Mutating a nanobody against SecB

The target is the preprotein translocase subunit SecB: MKIQLESWKVQDLNLSILQDGSRENNSFGLKTANFFPEDNKKSFGVSFNVDIKDKRFDLNIEAIFIFTAEEEVTEDFKVSNFPKINAPAIAFPFLRAYISNLTLQSGFDPIMLPSINFVNLAEKD

The starting nanobody, numbered sequentially like the target, is: DVQLQESGGGLVQAGGSLRLSCAASGSISSFVAMGWWRQAPGKEREFVARISQTGKTDLADSVKGRFTISIDSAENTLALQMNRLKPEDTAVYYCFAYNLRDYWGQGTQVTVSS

Predicted complex (target, then binder):
Amino acid sequence: MKIQLESWKVQDLNLSILQDGSRENNSFGLKTANFFPEDNKKSFGVSFNVDIKDKRFDLNIEAIFIFTAEEEVTEDFKVSNFPKINAPAIAFPFLRAYISNLTLQSGFDPIMLPSINFVNLAEKD
Amino acid sequence: DVQLQESGGGLVQAGGSLRLSCAASGSISSFVAMGWWRQAPGKEREFVARISQTGKTDLADSVKGRFTISIDSAENTLALQMNRLKPEDTAVYYCFAYNLRDYWGQGTQVTVSS
């Protein structure tokens, strides 16, 4: 089965500068989800929610990525590694680059999110 | 072909509570997010609350602390719990969901009397 990233967008974006100075530690959180449109049987999606608590700001981003599969999305496909692992792994580098550019253009040292092991992430969910 | 159907509206006195439900004809896992908008007579439709598949919730400032949005996966429904209702909450409440396109319910009337 071949999957192809078709498009993506930032659905929601909140950036807030901390007025009381730096927090002591930076942290980052990532959540993922799939969605399977019923009126287009060859499309599916990955959502990311990224929450960054940096020394100077809070950043929350929700992004959606649309994929096309070669064949219709079956119930077996929905629970397979394609939407849970392969698609997030293809999509995440685009979001990482977006966040790096966003933070740089907002006047901060750019954030470089780490590589994510989506096999491990899928198992913890 | 996806249908959203609201229920649970009605007349309630100020300070009271209502729980709205929205049933989807297909699986709610097909949506990126679901939520509620409302429209009072003579006003534009306004955002009330949203919950995404990642679990993020957003509420309008006017309803924070009073309204709670949730998904019941077992019932395949979206819910809006509305507490401490005010006359200003009187409106038609629309269920909303989004993926490749937007989906809207028919609306349910909520009337809060003084």

All structures and changes in binding described here come from computer predictions, not from laboratory measurements.

Step 1 makes the mutation S52Y in CDR2, and predicted recognition of the target is better. The serine hydrogen-bonds to target E62, whereas the tyrosine lies against both Q11 and E62. Nearby, binder T54 gains contact with target F48 and E62, including a hydrogen bond to E62, while binder R50 loses its salt bridge to that glutamate. The broad ring probably covers these target strands more fully than serine can. This variant becomes the running best.

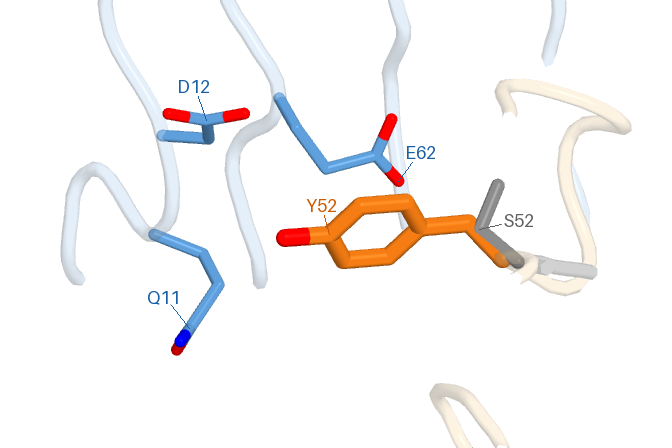
S52Y is shown with target Q11, D12 and E62, with the old side chain gray, the new one orange and target residues blue. In every panel, a dashed line is a polar contact in that particular model; the text goes by what most predictions agree on, which may be fewer bonds.

Step 2 pairs Y52F with L100I in CDR3, and the variant is modelled as a binder equivalent to the running best. Phenylalanine keeps the contacts with target Q11 and E62, suggesting that the ring matters more here than its hydroxyl. Leucine rests against target P37, N40 and I66, while isoleucine only grazes N40. Binder S29 gains a backbone hydrogen bond with target F36, which may offset that loss. Neither mutation is kept.

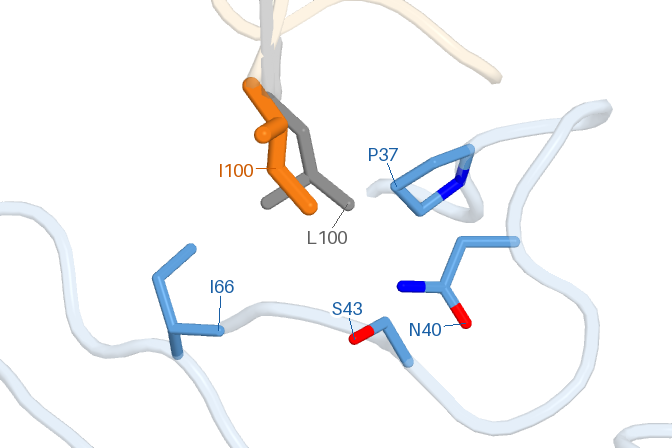
L100I is shown with target P37, N40, S43 and I66.

Step 3 tests T54A in CDR2, and the prediction is a large loss in affinity. Threonine sits against target S47, F48, N49 and E62 and hydrogen-bonds to E62. Alanine lacks both its hydroxyl and its methyl branch, and the variant cannot be placed reliably on the target. This single mutation suggests that T54 anchors the interface, so threonine stays.

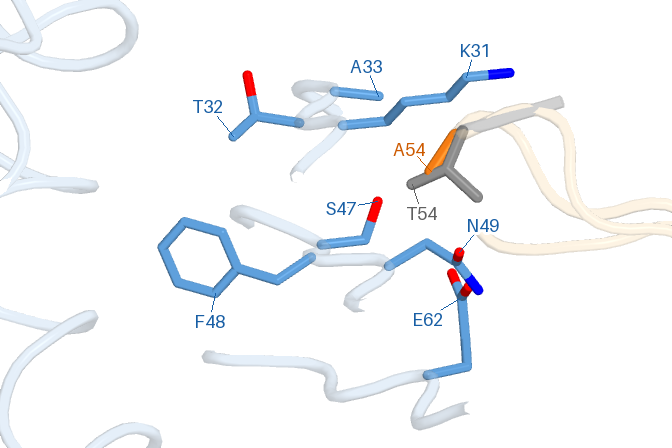
T54A is shown with target K31, A33, S47, F48, N49 and E62.

Step 4 swaps S27Y, Y52F, T54S and Y98N into the running best, a change predicted to impair binding severely. Beforehand, S27 in CDR1 makes a backbone hydrogen bond to target E38, and Y98 in CDR3 touches and hydrogen-bonds to target Q11. No dependable complex emerges afterward. Y52F was tolerated in step 2, so losing the T54 methyl or the Y98 ring is a likelier cause, though S27Y cannot be excluded. The set is discarded.

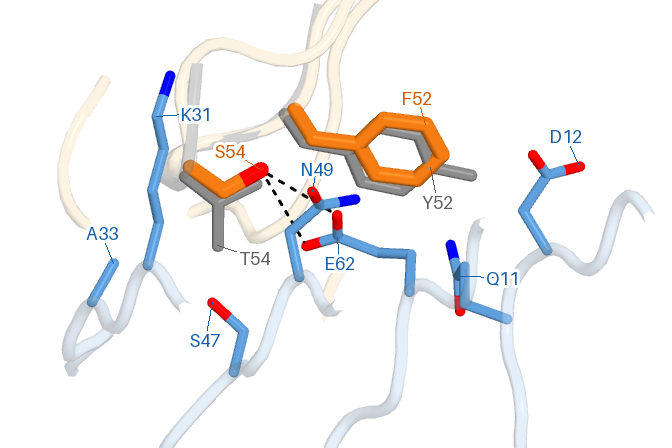
T54S and Y52F are shown with target Q11, D12, S47, N49 and E62.

Step 5 combines R50L in CDR2 with R101G in CDR3, and the likely effect is that binding gets much weaker. In the running best, R50 forms a salt bridge with target D12, and R101 just reaches target D39. The variant's position on the target is uncertain. Removing positive charges that face acidic residues could be responsible, as could the added flexibility of glycine. Both arginines stay.

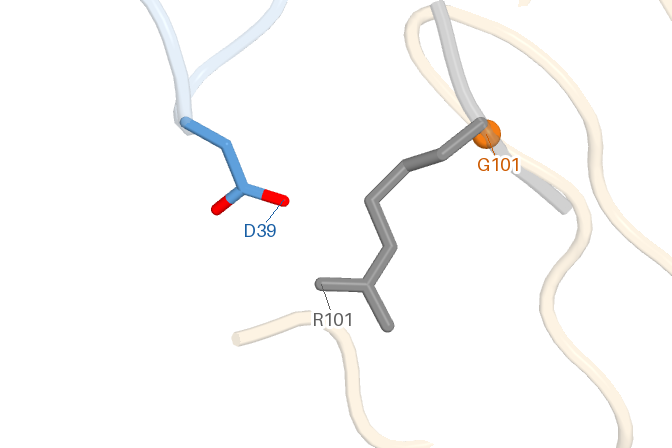
R101G, with the variant laid onto the earlier design's pose, is shown with target D39.

Step 6 introduces S27R, and predicted recognition of the target is intact. The hydrogen bond to target E38 survives, as expected of a bond made through the backbone, but the arginine forms no salt bridge with it. Elsewhere, binder R50 loses its bridge to target D12 and binder L100 loses touch with target I66, at no evident cost. Serine is retained.

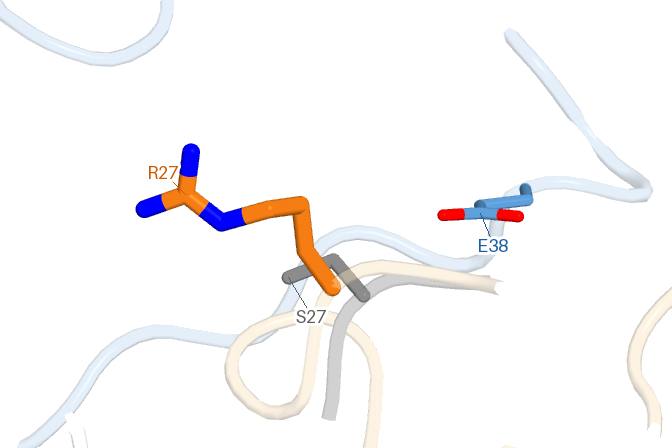
S27R is shown with target E38.

Step 7 makes S29L in CDR1, and the variant is expected to bind about as well as the running best. Serine and leucine alike only brush target N34, F35 and F36. A larger hydrophobic side chain helps when it has a surface to bury itself against, and this one apparently finds none. The mutation is not kept.

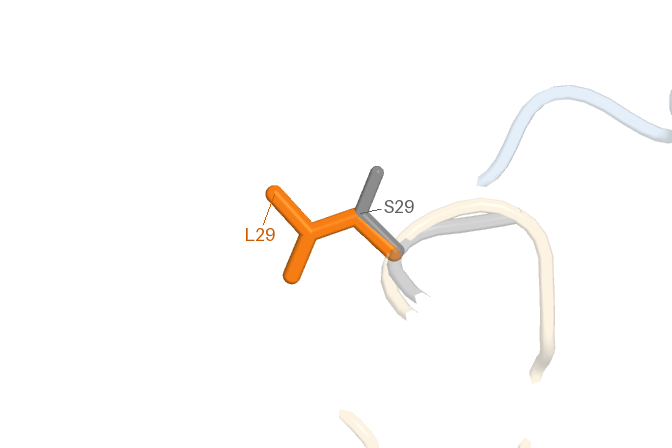
S29L is shown with no target residue close enough to be drawn.

Step 8 brings together S29D, F31I, T54S and K56L, and a large loss in affinity is computed. The CDR1 residues S29 and F31 have only glancing contact with the target. K56 in CDR2 does more, forming a salt bridge with target D12 and lying along N49 and N60. The variant has no trustworthy placement. T54S again appears in a set that fares badly, but the lost lysine or the CDR1 mutations could also be the cause. All are dropped.

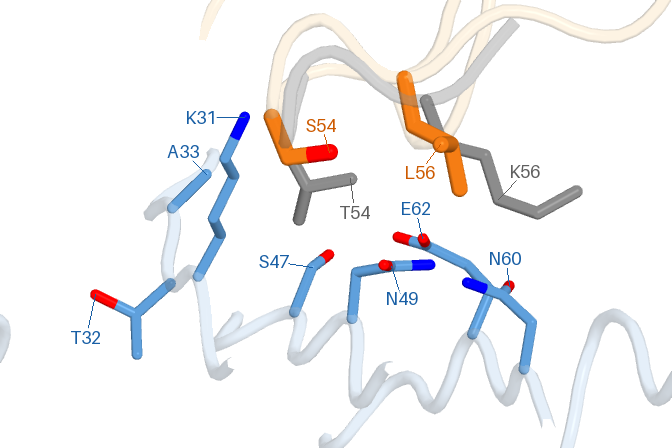
T54S and K56L, with the variant laid onto the earlier design's pose, are shown with target K31, S47, N49, N60 and E62.

Step 9 swaps in Y98G and Y103L, which together are predicted to impair binding greatly. These CDR3 tyrosines hydrogen-bond to target Q11 and D39, respectively. Neither replacement side chain can make such a bond, and no reliable complex is obtained. At least one tyrosine seems important, for its contacts or for the shape of the loop, and both are retained.

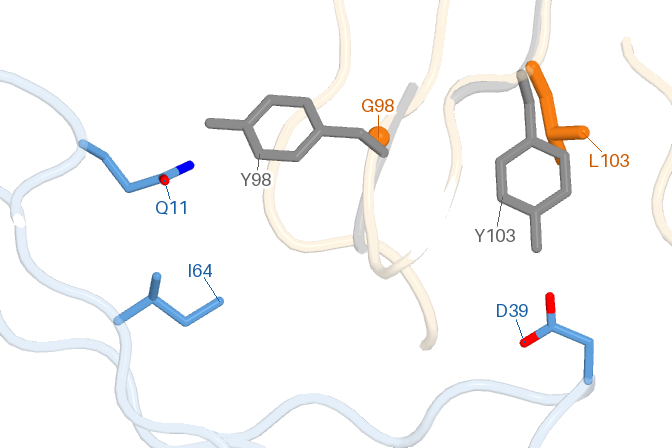
Y98G and Y103L are shown with target Q11, D39 and I64.

Step 10 combines S27R, K56R, L100V and Y103N, and binding is expected to get far weaker. No convincing arrangement is found for the variant. S27R was harmless alone, which points toward the others. Arginine keeps the charge of K56 but changes its shape beside target D12, valine shortens the reach of L100 toward target P37 and I66, and asparagine may be too short to replace Y103 at target D39. The running best stands.

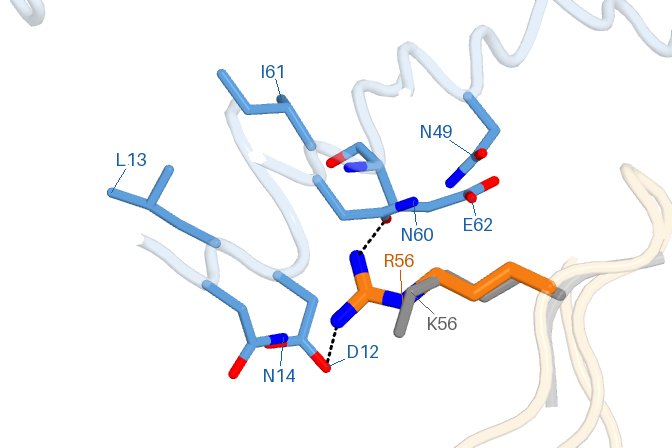
K56R is shown with target D12, N14, N49, N60 and E62.

Step 11 tests Y52I, and predicted recognition of the target is much poorer. The tyrosine ring lies against target Q11 and E62, whereas the isoleucine variant cannot be positioned with confidence. Since phenylalanine was tolerated, hydrophobicity alone seems insufficient, and a branched side chain may fit poorly where a flat ring fits well. Tyrosine stays.

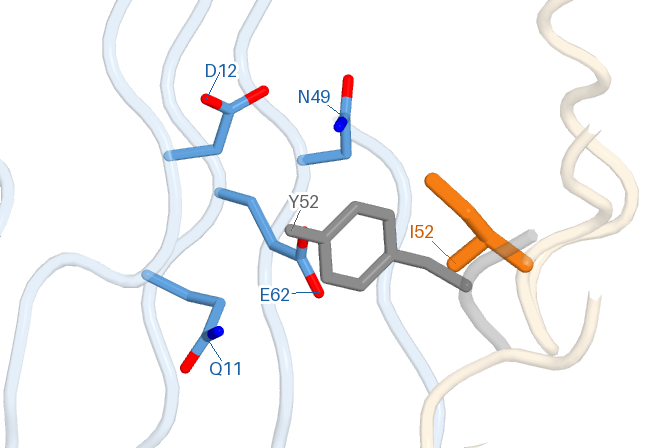
Y52I is shown with target Q11, D12, N49 and E62.

Step 12 tries Y52N, and the variant is modelled as a badly compromised binder. Asparagine could in principle hydrogen-bond to target Q11 or E62, yet no credible complex results. This supports a preference for an aromatic ring, although the contacts do not explain why the original serine allowed a defined complex when asparagine does not. The mutation is rejected.

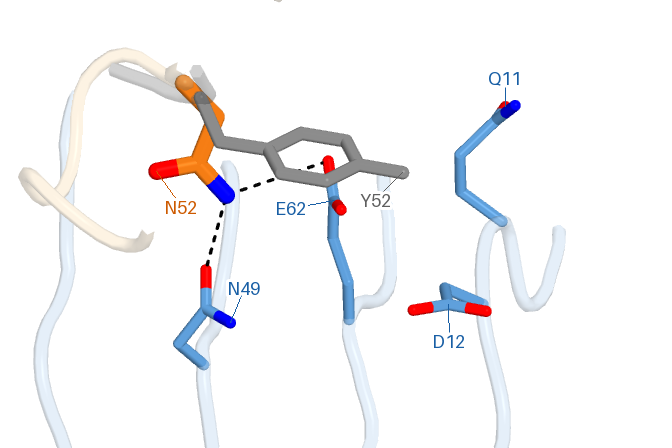
Y52N is shown with target Q11, D12, N49 and E62.

Step 13 pairs V32A in CDR1 with N99G in CDR3, and the prediction is a large gain in affinity. Alanine keeps valine's contacts with target F35 and I64. Glycine gives up asparagine's contact with target P37 and only skims F35, while binder S29 gains a backbone hydrogen bond with target F36. Smaller side chains may let the loops settle more closely against the target, but neither mutation can be credited separately. Both enter the new running best.

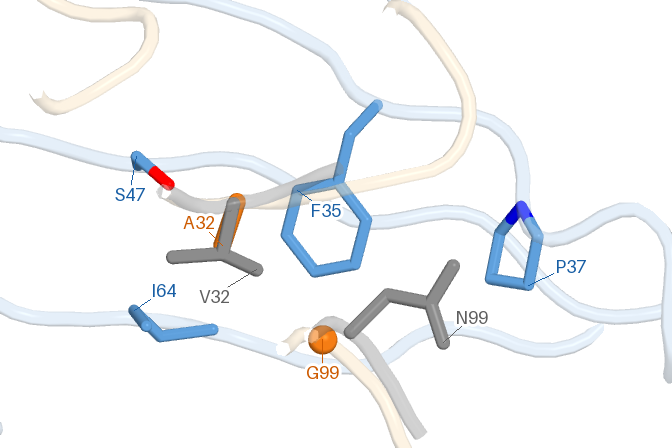
V32A and N99G are shown with target F35, P37, S47 and I64.

Step 14 swaps in F31L, A32S, K56E and L100D, a change predicted to impair binding. L31 remains marginal to the interface, and S32 keeps target F35 but loses I64. E56 trades the salt bridge with target D12 for one with target K31. D100 still touches target P37, but loses N40 and I66 and puts a negative charge near D39. Binder Y52 and T54 also lose some packing. These costs probably outweigh new polar contacts from binder R50, Q53 and Y98, and the set is dropped.

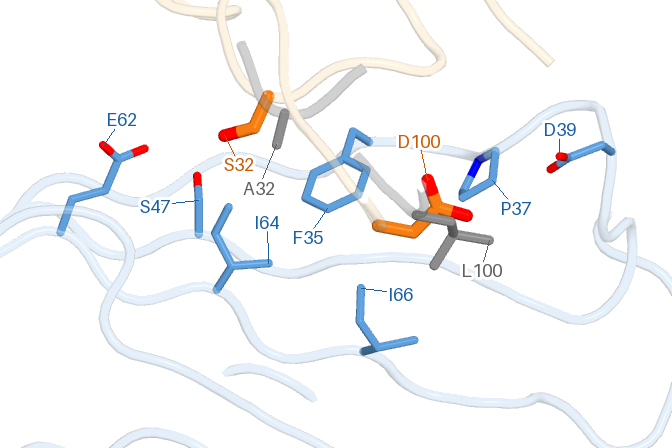
L100D and A32S are shown with target F35, P37, D39, I64 and I66.

Step 15 combines Q53V, K56Y and D58T in CDR2 with G99N, and the likely effect is that binding gets stronger. Valine settles against target A33, which glutamine scarcely reached. Y56 gives up the salt bridge to target D12 but keeps contact with N49 and N60 and hydrogen-bonds to N14. D58T removes a negative charge near target D12, which binder Y52 now touches and hydrogen-bonds to. The restored N99 again meets target F35 and P37. Better packing and less repulsion plausibly share the credit, and the whole set passes into the running best.

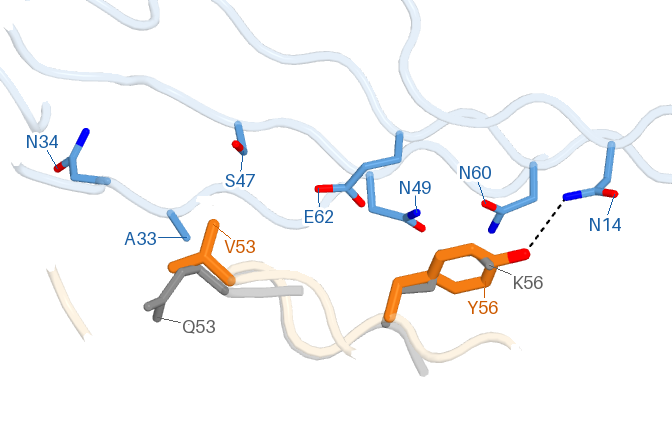
K56Y and Q53V are shown with target N14, A33, N34, N49 and N60.

Step 16 introduces A32L and Y98Q, and predicted recognition of the target is poorer. In the running best, A32 touches target F35, and leucine extends this to I64. Y98 by now lies against target K9 and I64 and hydrogen-bonds to K9, whereas glutamine only grazes Q11. Binder N99 also loses target F35, and binder R101 loses a salt bridge to target D39, although Y56 gains a hydrogen bond to target N60. The missing ring, crowding by leucine, or both may be responsible. Neither mutation is kept.

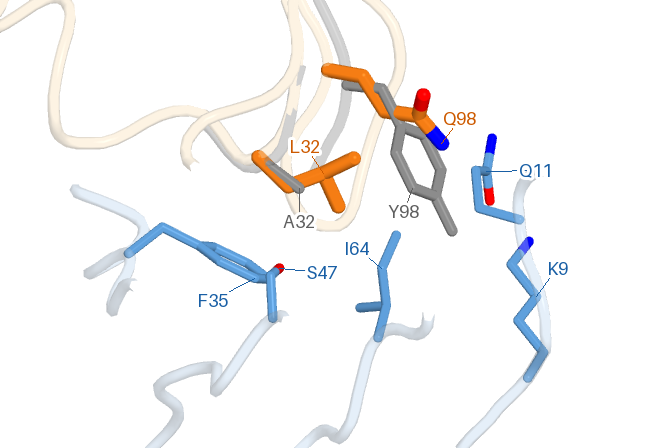
A32L and Y98Q are shown with target K9, Q11, F35 and I64.

Step 17 makes N99S, and the variant is computed to be a binder on a par with the running best. Serine maintains the contacts with target F35 and P37, so the asparagine amide appears dispensable. With nothing gained, N99 stays.

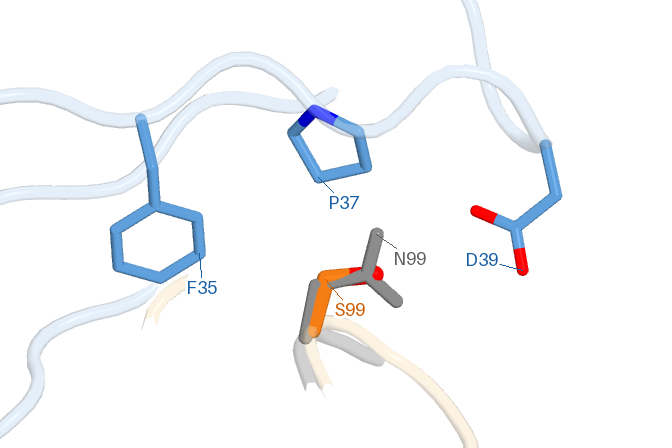
N99S is shown with target F35, P37 and D39.

Step 18 tests Y56W, with essentially no change in predicted affinity. Tryptophan covers target N49 and N60 as tyrosine does, and hydrogen-bonds to N60 in place of N14. Binder R101 loses its salt bridge to target D39. Either aromatic side chain seems to suit the site, and tyrosine is retained.

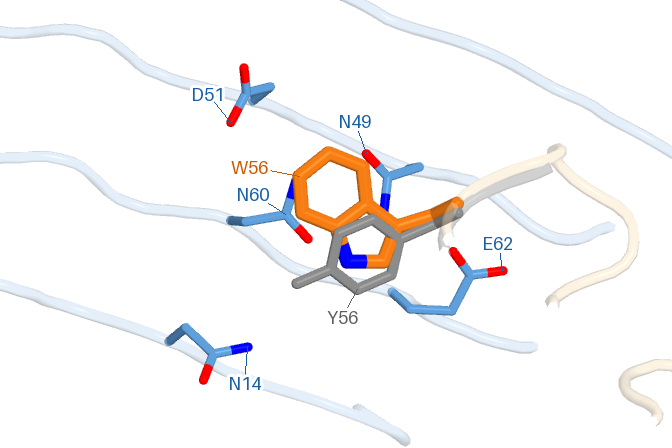
Y56W is shown with target N14, N49, N60 and E62.

The best design overall comes from step 15 and carries V32A, S52Y, Q53V, K56Y and D58T. Its interface is modelled with confidence, and it is predicted to bind far better than the starting nanobody.

Its sequence is: DVQLQESGGGLVQAGGSLRLSCAASGSISSFAAMGWWRQAPGKEREFVARIYVTGYTTLADSVKGRFTISIDSAENTLALQMNRLKPEDTAVYYCFAYNLRDYWGQGTQVTVSS

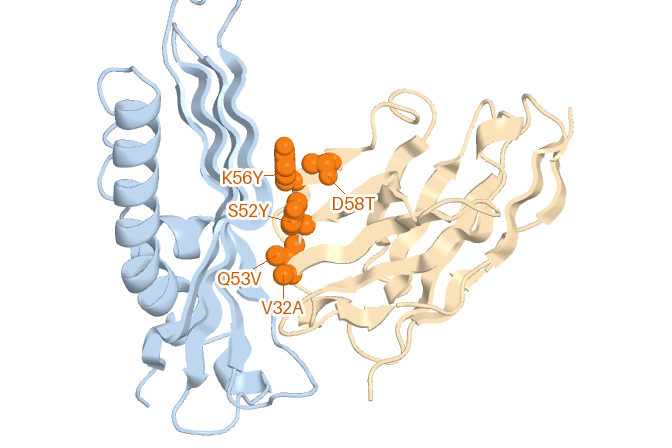
The final complex is shown with the target pale blue, the binder pale orange and the side chains that differ from the start as orange spheres.

Against SecB, the predictions favor a CDR2 that covers the target's strands. The clearest preferences are an aromatic ring at binder position 52, over target Q11, D12 and E62, and threonine at 54, hydrogen-bonded to target E62. Tyrosine or tryptophan suits position 56, beside target N49 and N60. Valine at 53, an uncharged residue at 58 and alanine at 32 are also favored, though only as parts of combinations.

In CDR3, the modelled interface rests on Y98 against target K9 and I64, a small residue at 99 near target F35, leucine at 100 against target P37 and I66, and R101 and Y103 at target D39. CDR1 holds target F36 and E38 through backbone hydrogen bonds, and larger side chains at 27 and 29 bring no predicted benefit. The predictions argue against alanine at 54 and isoleucine or asparagine at 52. Less directly, they discourage trimming T54 to serine, removing the CDR3 tyrosines, stripping out R50 and R101 together, or placing acidic side chains near target D12 and D39.